The target is a bacterial nucleotidyltransferase domain-containing protein.

Target sequence: MIKQKYQKELNKLSKQIIENYKPEKIILFGSLANGKIGEDSDIDLLVVKNTKKDYWQRVKDISKAIGNISIDVPKDIINITPKELKHRLSIGDYFVKDIINHGKVIYEKH

Starting nanobody, numbered sequentially along the chain: EVQLVESGGGLVQAGGSLRLSCVASGIIDEDSIQAWYRQPPGNERDWVATIMGDSPYYADSVKGRFTVSRDNAKNTLYLQMNSLEPEDTATYYCWDFENNIWGQGTLVTVSS

Predicted structure:
Amino acid sequence: MIKQKYQKELNKLSKQIIENYKPEKIILFGSLANGKIGEDSDIDLLVVKNTKKDYWQRVKDISKAIGNISIDVPKDIINITPKELKHRLSIGDYFVKDIINHGKVIYEKH
Amino acid sequence: EVQLVESGGGLVQAGGSLRLSCVASGIIDEDSIQAWYRQPPGNERDWVATIMGDSPYYADSVKGRFTVSRDNAKNTLYLQMNSLEPEDTATYYCWDFENNIWGQGTLVTVSS
Repeated sequence: MIKQKYQKELNKLSKQIIENYKPEKIILFGSLANGKIGEDSDIDLLVVKNTKKDYWQRVKDISKAIGNISIDVPKDIINITPKELKHRLSIGDYFVKDIINHGKVIYEKH
Repeated sequence: EVQLVESGGGLVQAGGSLRLSCVASGIIDEDSIQAWYRQPPGNERDWVATIMGDSPYYADSVKGRFTVSRDNAKNTLYLQMNSLEPEDTATYYCWDFENNIWGQGTLVTVSS
């Protein structure tokens, strides 16, 4: 079933990120967070980690954290630091604000 | 249509315990993603815990005091709440990825 397929892939992807990248927060957003899951849906995650590394190094680190595990659905992983998140919200970034207001936190560590 | 039903809330004195249940009409298995949230009076809904398969994760404010678990045969998610504090007073909601529906919630009131 389509929802169960996306759930399996989200579980697999999230565990890899939690265990190997060790973020402070993961927020599910987009169609999966809204329950409108279709064959063209993406797994949309906002991954928050407190680090001094720049954006592209964080992309590499997340890619390493996922490793060789096969994710059979499209994914869109947006990485951000707490400072960047606070800044984006302070300047009224509607995309980030929408994720915060309508997304589902599935993991948080302080 | 699948629905989530939370229960087990009530009034309890500080230091007490409650066990919340969330019954889903769907199938719960080792791939399931389910979570508990709470909304304190006059405040926003906060994340409490997520269980991904057999792997539980907790907000720092409840770590060591709350335990999330599930019984796949009963399609039921549990939240065992120990050492309750007045700050734990909230309406507790469960969320299940497959269903993506909030129930009506169950009120927990912790008196000092």

All structures and binding effects here are model predictions, and experiments might show something different.

## Trial 1: M52→I/G53→D

The swaps M52→I/G53→D alter the binder's CDR2. M52 lies against the target's helix residues S14, K15 and I18 and strand residue I106, with a backbone hydrogen bond to K15, while G53 only grazes target N11. The pair leaves the predicted hold far looser than that of the starting design, which remains the incumbent. No reliable bound arrangement emerges, and this trial cannot separate the two swaps.

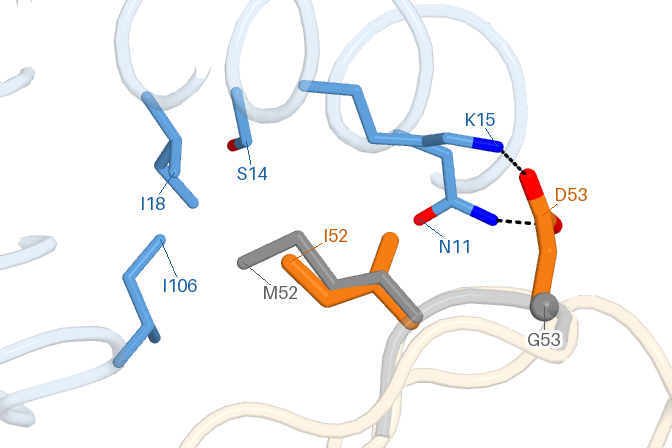
M52→I/G53→D beside target N11, S14, K15, I18 and I106, with old side chains gray, new ones orange and target residues blue. Here and below, any dashes link polar atoms that lie close in one sampled model; the text goes by what most predictions agree on, which may be fewer bonds.

## Trial 2: M52→I

M52→I now comes alone, replacing the methionine that spans the target's helix and I106. The model suggests it is likely a major setback. Again the binder finds no dependable placement. Isoleucine is also hydrophobic, but it is shorter and branches near the backbone, so the site may need methionine's reach and flexibility.

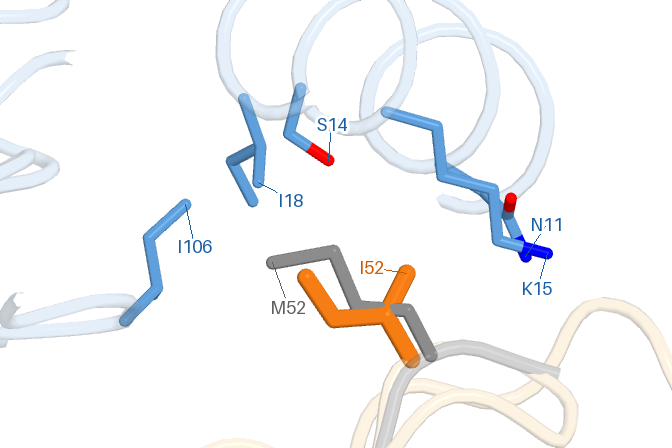
M52→I with target N11, S14, K15, I18 and I106.

## Trial 3: D31→S/A59→N

In D31→S/A59→N, CDR1's D31 rests on target K8 and bonds to N11 through its backbone, while CDR2's A59 merely brushes target E108. Per the model, binding moves downward relative to the incumbent. S31 keeps the backbone bond but leaves K8, and N59 packs and hydrogen bonds with target H110. Binder M52 also stops packing against K15. The losses along the helix may outweigh the gain at H110, though neither swap is isolated.

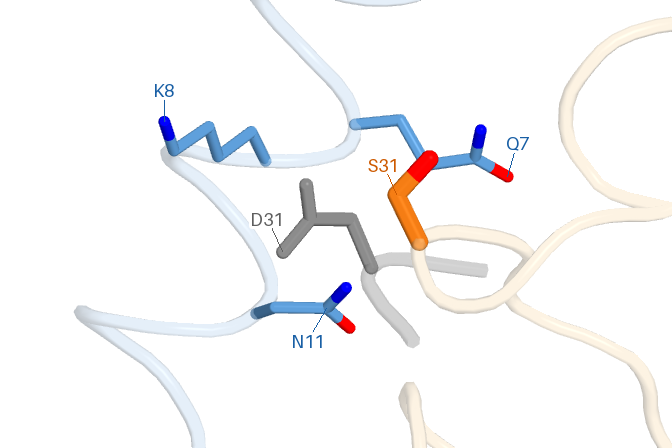
D31→S with target Q7, K8 and N11.

## Trial 4: Y58→E/W95→R

Y58→E/W95→R replaces two binder aromatics with charged residues. Y58, in CDR2, has only a glancing contact with target E108, whereas CDR3's W95 lies on target K104 and I106. By the model's estimate, the pair probably impairs binding severely. No credible complex forms. Either charge could be unwelcome, since the old side chains sit near target residues of the same sign.

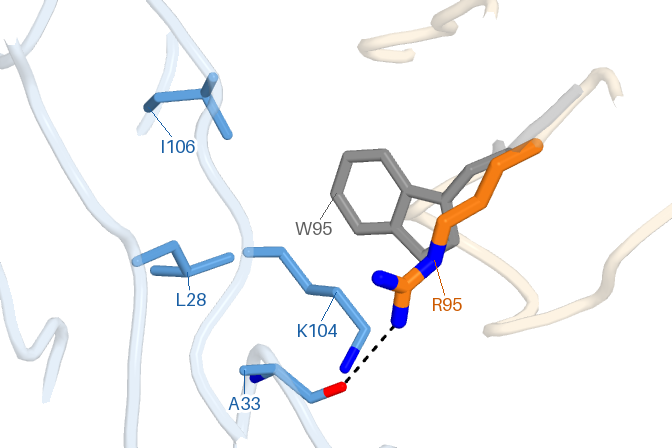
W95→R with target L28, A33, K104 and I106.

## Trial 5: W95→R

W95→R on its own removes the indole ring that covers target K104 and I106. With this swap, the computed hold loosens sharply, and the binder's position is again unresolved. Arginine probably substitutes poorly for a broad hydrophobic surface, and it may also be repelled by K104.

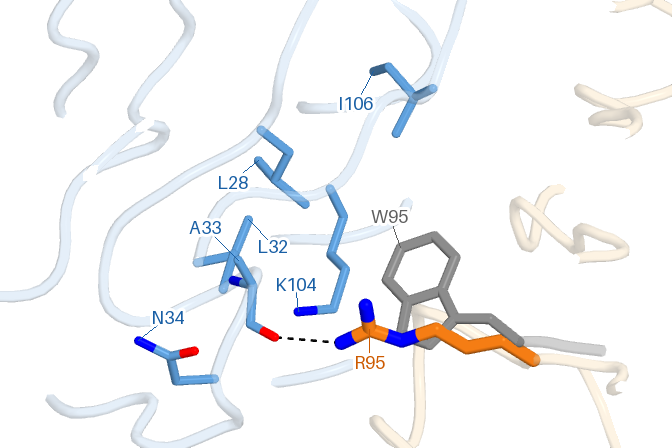
W95→R with target L28, L32, A33, N34, K104 and I106.

## Trial 6: S32→E

S32→E lengthens a CDR1 side chain that scarcely meets target Q7 and N11. The change hurts predicted binding. E32 nevertheless packs against Q7 and hydrogen bonds to it, so the contacts do not explain the decline. One possible cost is stripping water from a carboxylate that gains no salt bridge.

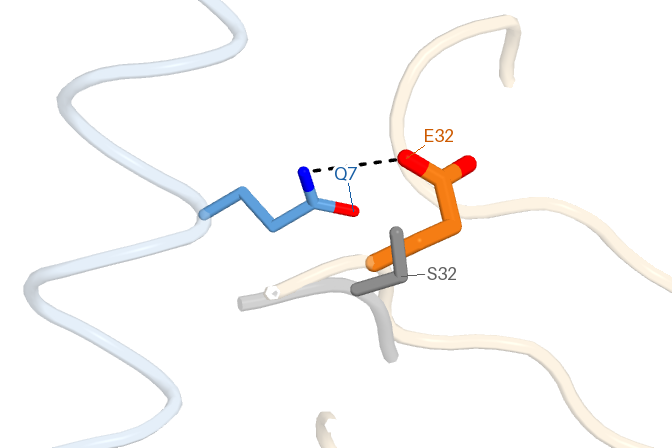
S32→E with target Q7.

## Trial 7: N99→D

N99→D adds a negative charge at a CDR3 position with no lasting target contact. It leaves the modelled hold far tighter, and this design becomes the incumbent. D99 makes no persistent contact either, but the backbone of neighbouring binder E98 gains a hydrogen bond to target K3. The charge may suit this lysine-rich end of the helix or help position the loop, although the contacts alone hardly explain so large a gain.

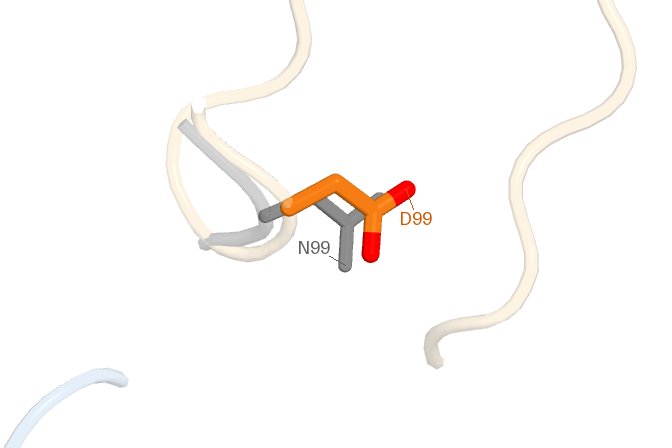
N99→D, with no target residue near enough to be drawn.

## Trial 8: I33→L/E98→Q

In I33→L/E98→Q, CDR1's I33 packs against target Q7, L10 and N11, and CDR3's E98 against target Q4. Their backbones bond to Q7 and K3, respectively. The pair is likely an improvement, as computed, and both swaps enter the incumbent.

The backbone bonds survive. L33 keeps Q7 and L10 but releases N11, and Q98 shifts to Q7. In CDR2, M52 picks up target N11 and S55 meets target K15. The binder may sit better along the helix, but neither swap can be credited separately.

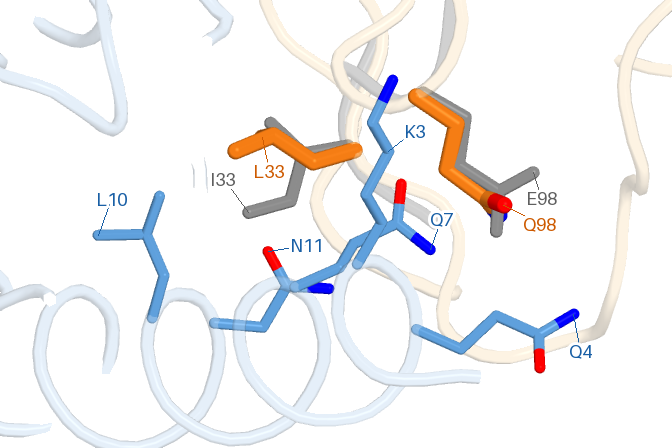
I33→L/E98→Q with target K3, Q4, Q7, L10 and N11.

## Trial 9: M52→I/F97→W

M52→I/F97→W alters two broad contacts. Binder M52 reaches target N11, S14, K15, I18 and I106, while CDR3's F97 nestles among target Y6, Q7, L10, L28, L32 and I37. Per the model, binding moves steeply downward from the incumbent.

I52 retains only N11 and K15, consistent with insufficient reach. W97 loses L28 but hydrogen bonds to the backbone of L32. Because M52→I was already damaging alone, the tryptophan's own effect remains uncertain.

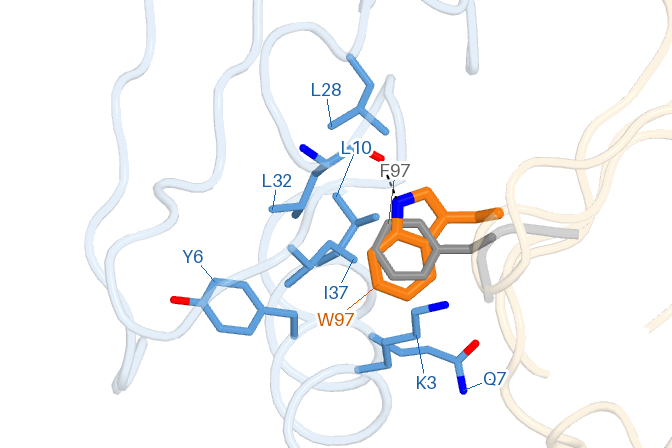
F97→W with target K3, Y6, Q7, L10, L28, L32 and I37.

## Trial 10: G53→D

G53→D puts a side chain on the CDR2 glycine that skims target N11. According to the model, it probably impairs binding greatly. D53 hydrogen bonds to N11 and forms a salt bridge with target K15, yet binder D31 loses K8 and L33 loses Q7. Making room for aspartate may displace CDR1, at a cost that these attractive local contacts cannot repay.

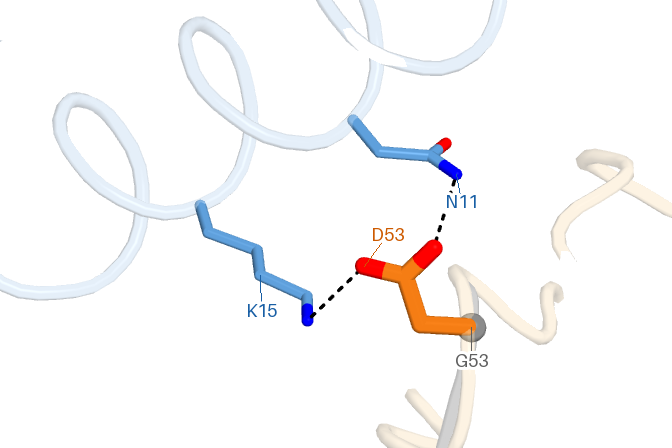
G53→D with target N11 and K15.

## Trial 11: N100→R

N100→R replaces a CDR3 asparagine that touches target G35 and hydrogen bonds to K104 and the backbones of A33 and N34. With this swap, the predicted hold is essentially unchanged, and the incumbent stays. R100 bonds instead to the backbones of target S31, L32 and G35 and packs against I37, but it approaches the positive K3. The new bonds may roughly offset the lost ones and the repulsion.

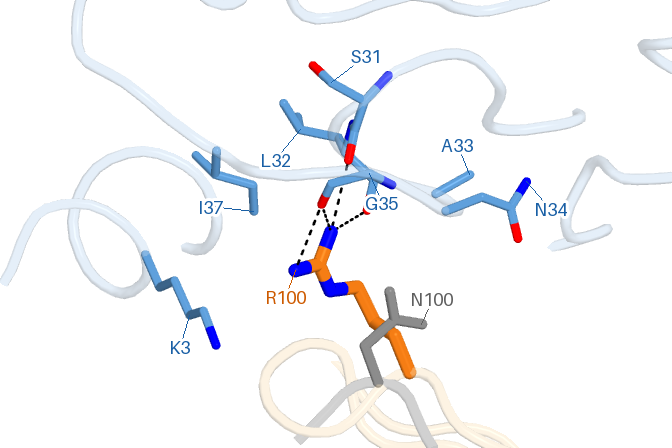
N100→R with target K3, S31, L32, A33, N34, G35 and I37.

## Trial 12: F97→H

F97→H places a smaller, more polar ring in the largely hydrophobic target pocket occupied by F97. The change badly hurts computed binding. H97 keeps target Q7, L10 and L32 but loses Y6, L28 and I37. Binder L33 and Q98 also lose their backbone bonds, although D99 gains a salt bridge to target K3. Histidine seems to surrender packing without supplying a hydrogen bond of its own.

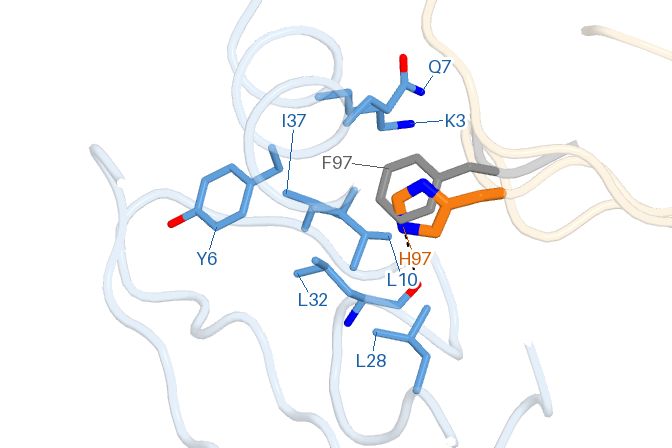
F97→H with target K3, Y6, Q7, L10, L28, L32 and I37.

## Trial 13: L33→H

L33→H changes the CDR1 leucine that rests on target Q7 and L10. It leaves the predicted hold looser than the incumbent's. H33 keeps those contacts, adds target I106 and hydrogen bonds to N11, but binder M52 loses I18, F97 loses L28 and N100 loses its bond to A33. The rigid polar ring may disturb the fit of the other loops.

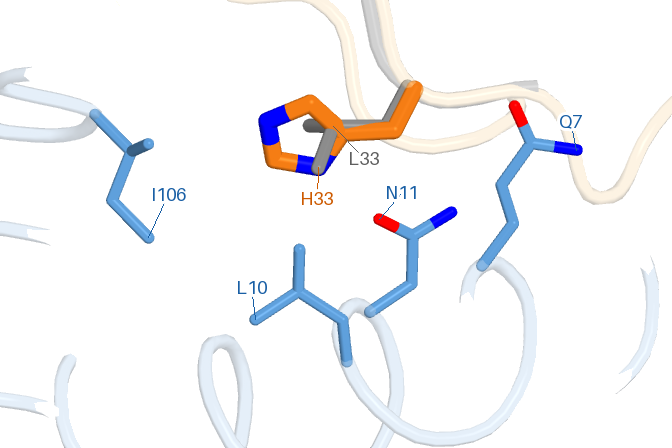
L33→H with target Q7, L10, N11 and I106.

## Trial 14: F97→Q

F97→Q puts a flexible amide in place of the ring that contacts target Y6, Q7, L10, L28, L32 and I37. The model indicates that this is likely an improvement, and the swap joins the incumbent.

Q97 packs only against L10, but it hydrogen bonds to the backbone of L32. CDR1 also shifts, with D29 reaching target Q4, D31 reaching Q7, and L33 exchanging Q7 for I106. Glutamine may reach a backbone partner that histidine misses, although the contacts only partly explain why so much packing is dispensable.

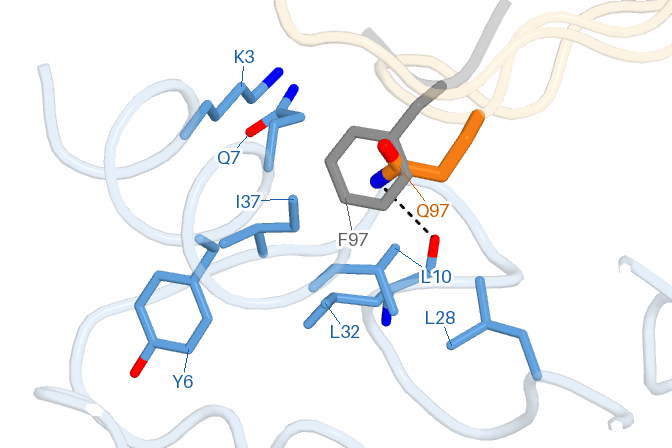
F97→Q with target K3, Y6, Q7, L10, L28, L32 and I37.

## Trial 15: L33→W/W95→Y

L33→W/W95→Y enlarges the binder residue on target L10 and I106 and shrinks the one on target K104. Per the model, binding moves far downward from the incumbent. No trustworthy arrangement of the complex results. Tryptophan may crowd position 33, or tyrosine may cover the strand less well, and the trial cannot distinguish these explanations.

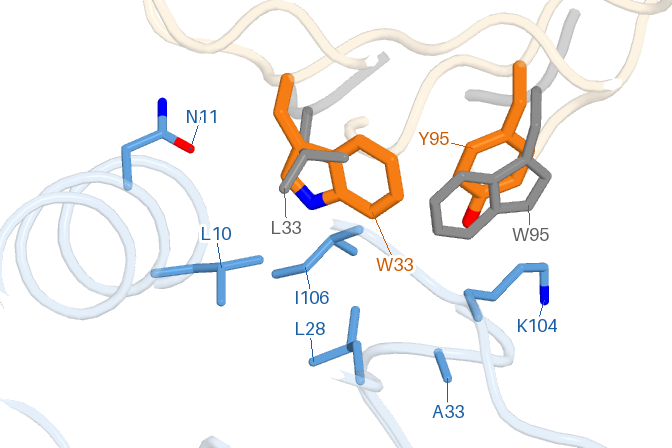
L33→W/W95→Y with target L10, N11, L28, A33, K104 and I106.

## Trial 16: N100→F

N100→F replaces the binder amide that now lies against target A33 and N34 and hydrogen bonds to K104. In the model, it probably impairs binding substantially. F100 touches only N34, and binder Y57 loses a hydrogen bond to target E19. Unlike asparagine or arginine, phenylalanine has no side-chain hydrogen bonds to offer, which may be why it suits this polar patch so poorly.

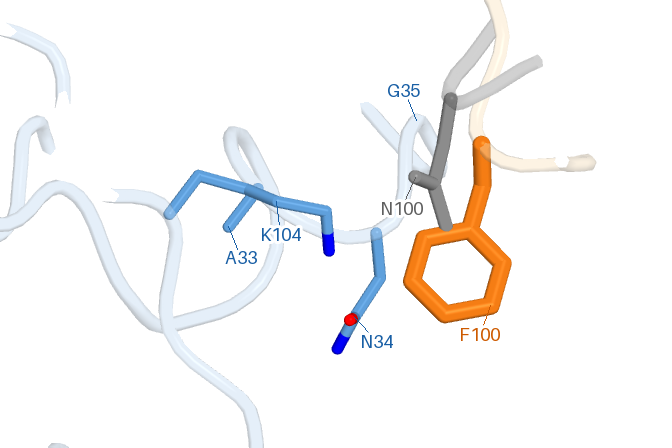
N100→F with target A33, N34, G35 and K104.

## Trial 17: D31→R/L33→I

D31→R/L33→I reverses the charge of the binder residue on target Q7 and K8, and restores isoleucine against target L10 and I106. With these swaps, the expected hold loosens greatly. R31 still meets K8 and bonds to Q7 and N11 through its backbone, while I33 keeps leucine's partners. Elsewhere, binder D29 loses Q4, M52 loses N11 and Q97 loses L10. Repulsion from K8 is plausible, but its share cannot be isolated.

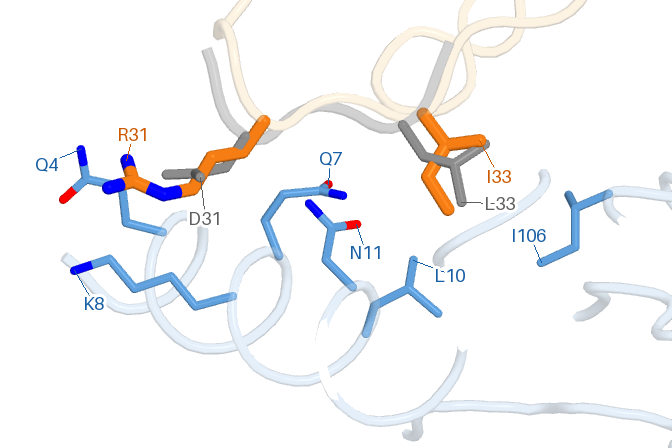
D31→R/L33→I with target Q4, Q7, K8, L10, N11 and I106.

## Trial 18: D31→S/L33→G

D31→S/L33→G trims the same CDR1 positions, removing the carboxylate beside target K8 and the whole side chain against L10 and I106. The change severely hurts predicted binding, and the model settles on no clear complex. Glycine could leave a cavity and slacken the loop, though serine may contribute too.

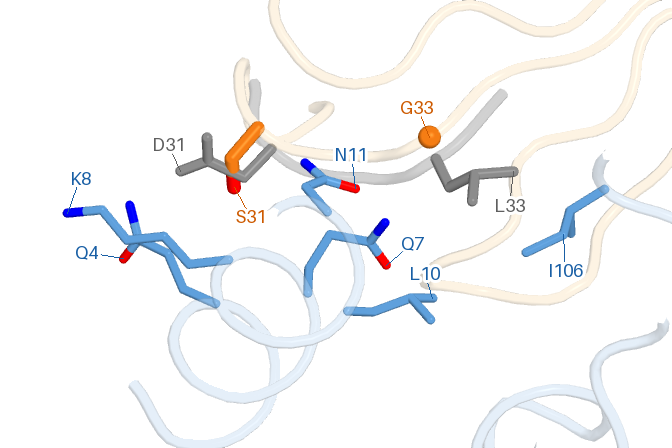
D31→S/L33→G with target Q4, Q7, K8, L10, N11 and I106.

## Trial 19: D29→Y/N100→H

In D29→Y/N100→H, CDR1's D29 touches target Q4, while CDR3's N100 contacts target A33, N34 and K104. The pair leaves the modelled hold looser than the incumbent's. Y29 spreads across K3, Q4 and Q7, and H100 bonds to the backbones of S31, L32, A33 and G35. However, position 100 no longer bonds to K104, and binder Q97 leaves L10. These losses, or the removal of an acid near K3, may outweigh the added contacts.

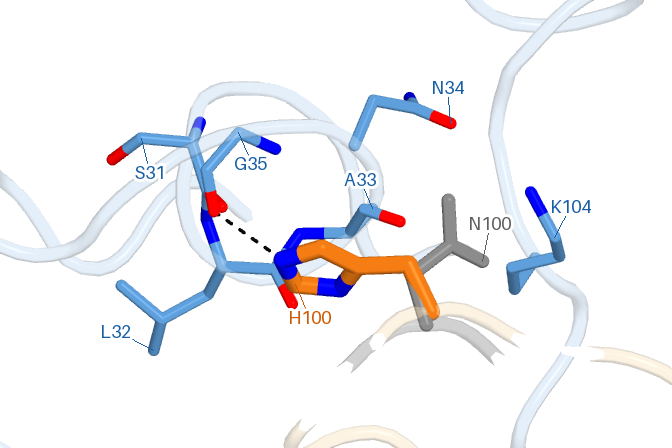
N100→H with target S31, L32, A33, N34, G35 and K104.

## What the target wants

The best design is the incumbent from trial 14, which carries I33→L/F97→Q/E98→Q/N99→D and is predicted to bind far better than the starting nanobody.

Final sequence: EVQLVESGGGLVQAGGSLRLSCVASGIIDEDSLQAWYRQPPGNERDWVATIMGDSPYYADSVKGRFTVSRDNAKNTLYLQMNSLEPEDTATYYCWDQQDNIWGQGTLVTVSS

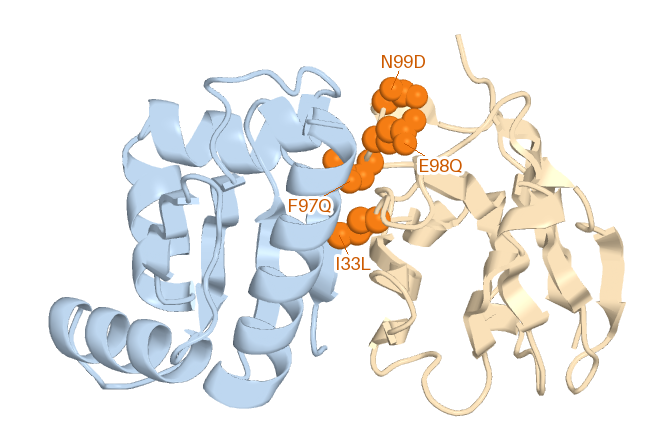
The final complex, with the target pale blue, the binder pale orange and side chains that differ from the start as orange spheres.

The predictions favor a binder that spans the target's first helix and its K104–E108 strand. On the binder, this means a long, flexible methionine at 52, an aliphatic residue such as leucine at 33 against L10 and I106, and tryptophan at 95 over K104. The untested Y37, W47, T50, Y57 and W102 supply further packing and hydrogen bonds along the strand.

Around this core, the predictions favor aspartate at 99, which forms a salt bridge with target K3 in the final design, and keeping D31 beside K8. Glutamine suits position 97, where it reaches the L32 backbone, and position 100 appears to need a side chain that can hydrogen bond.

They disfavor isoleucine at 52, arginine at 95, histidine at 33 or 97, and phenylalanine at 100. Positions 32 and 53 appear best left small, since acids at either lower predicted binding despite making new contacts.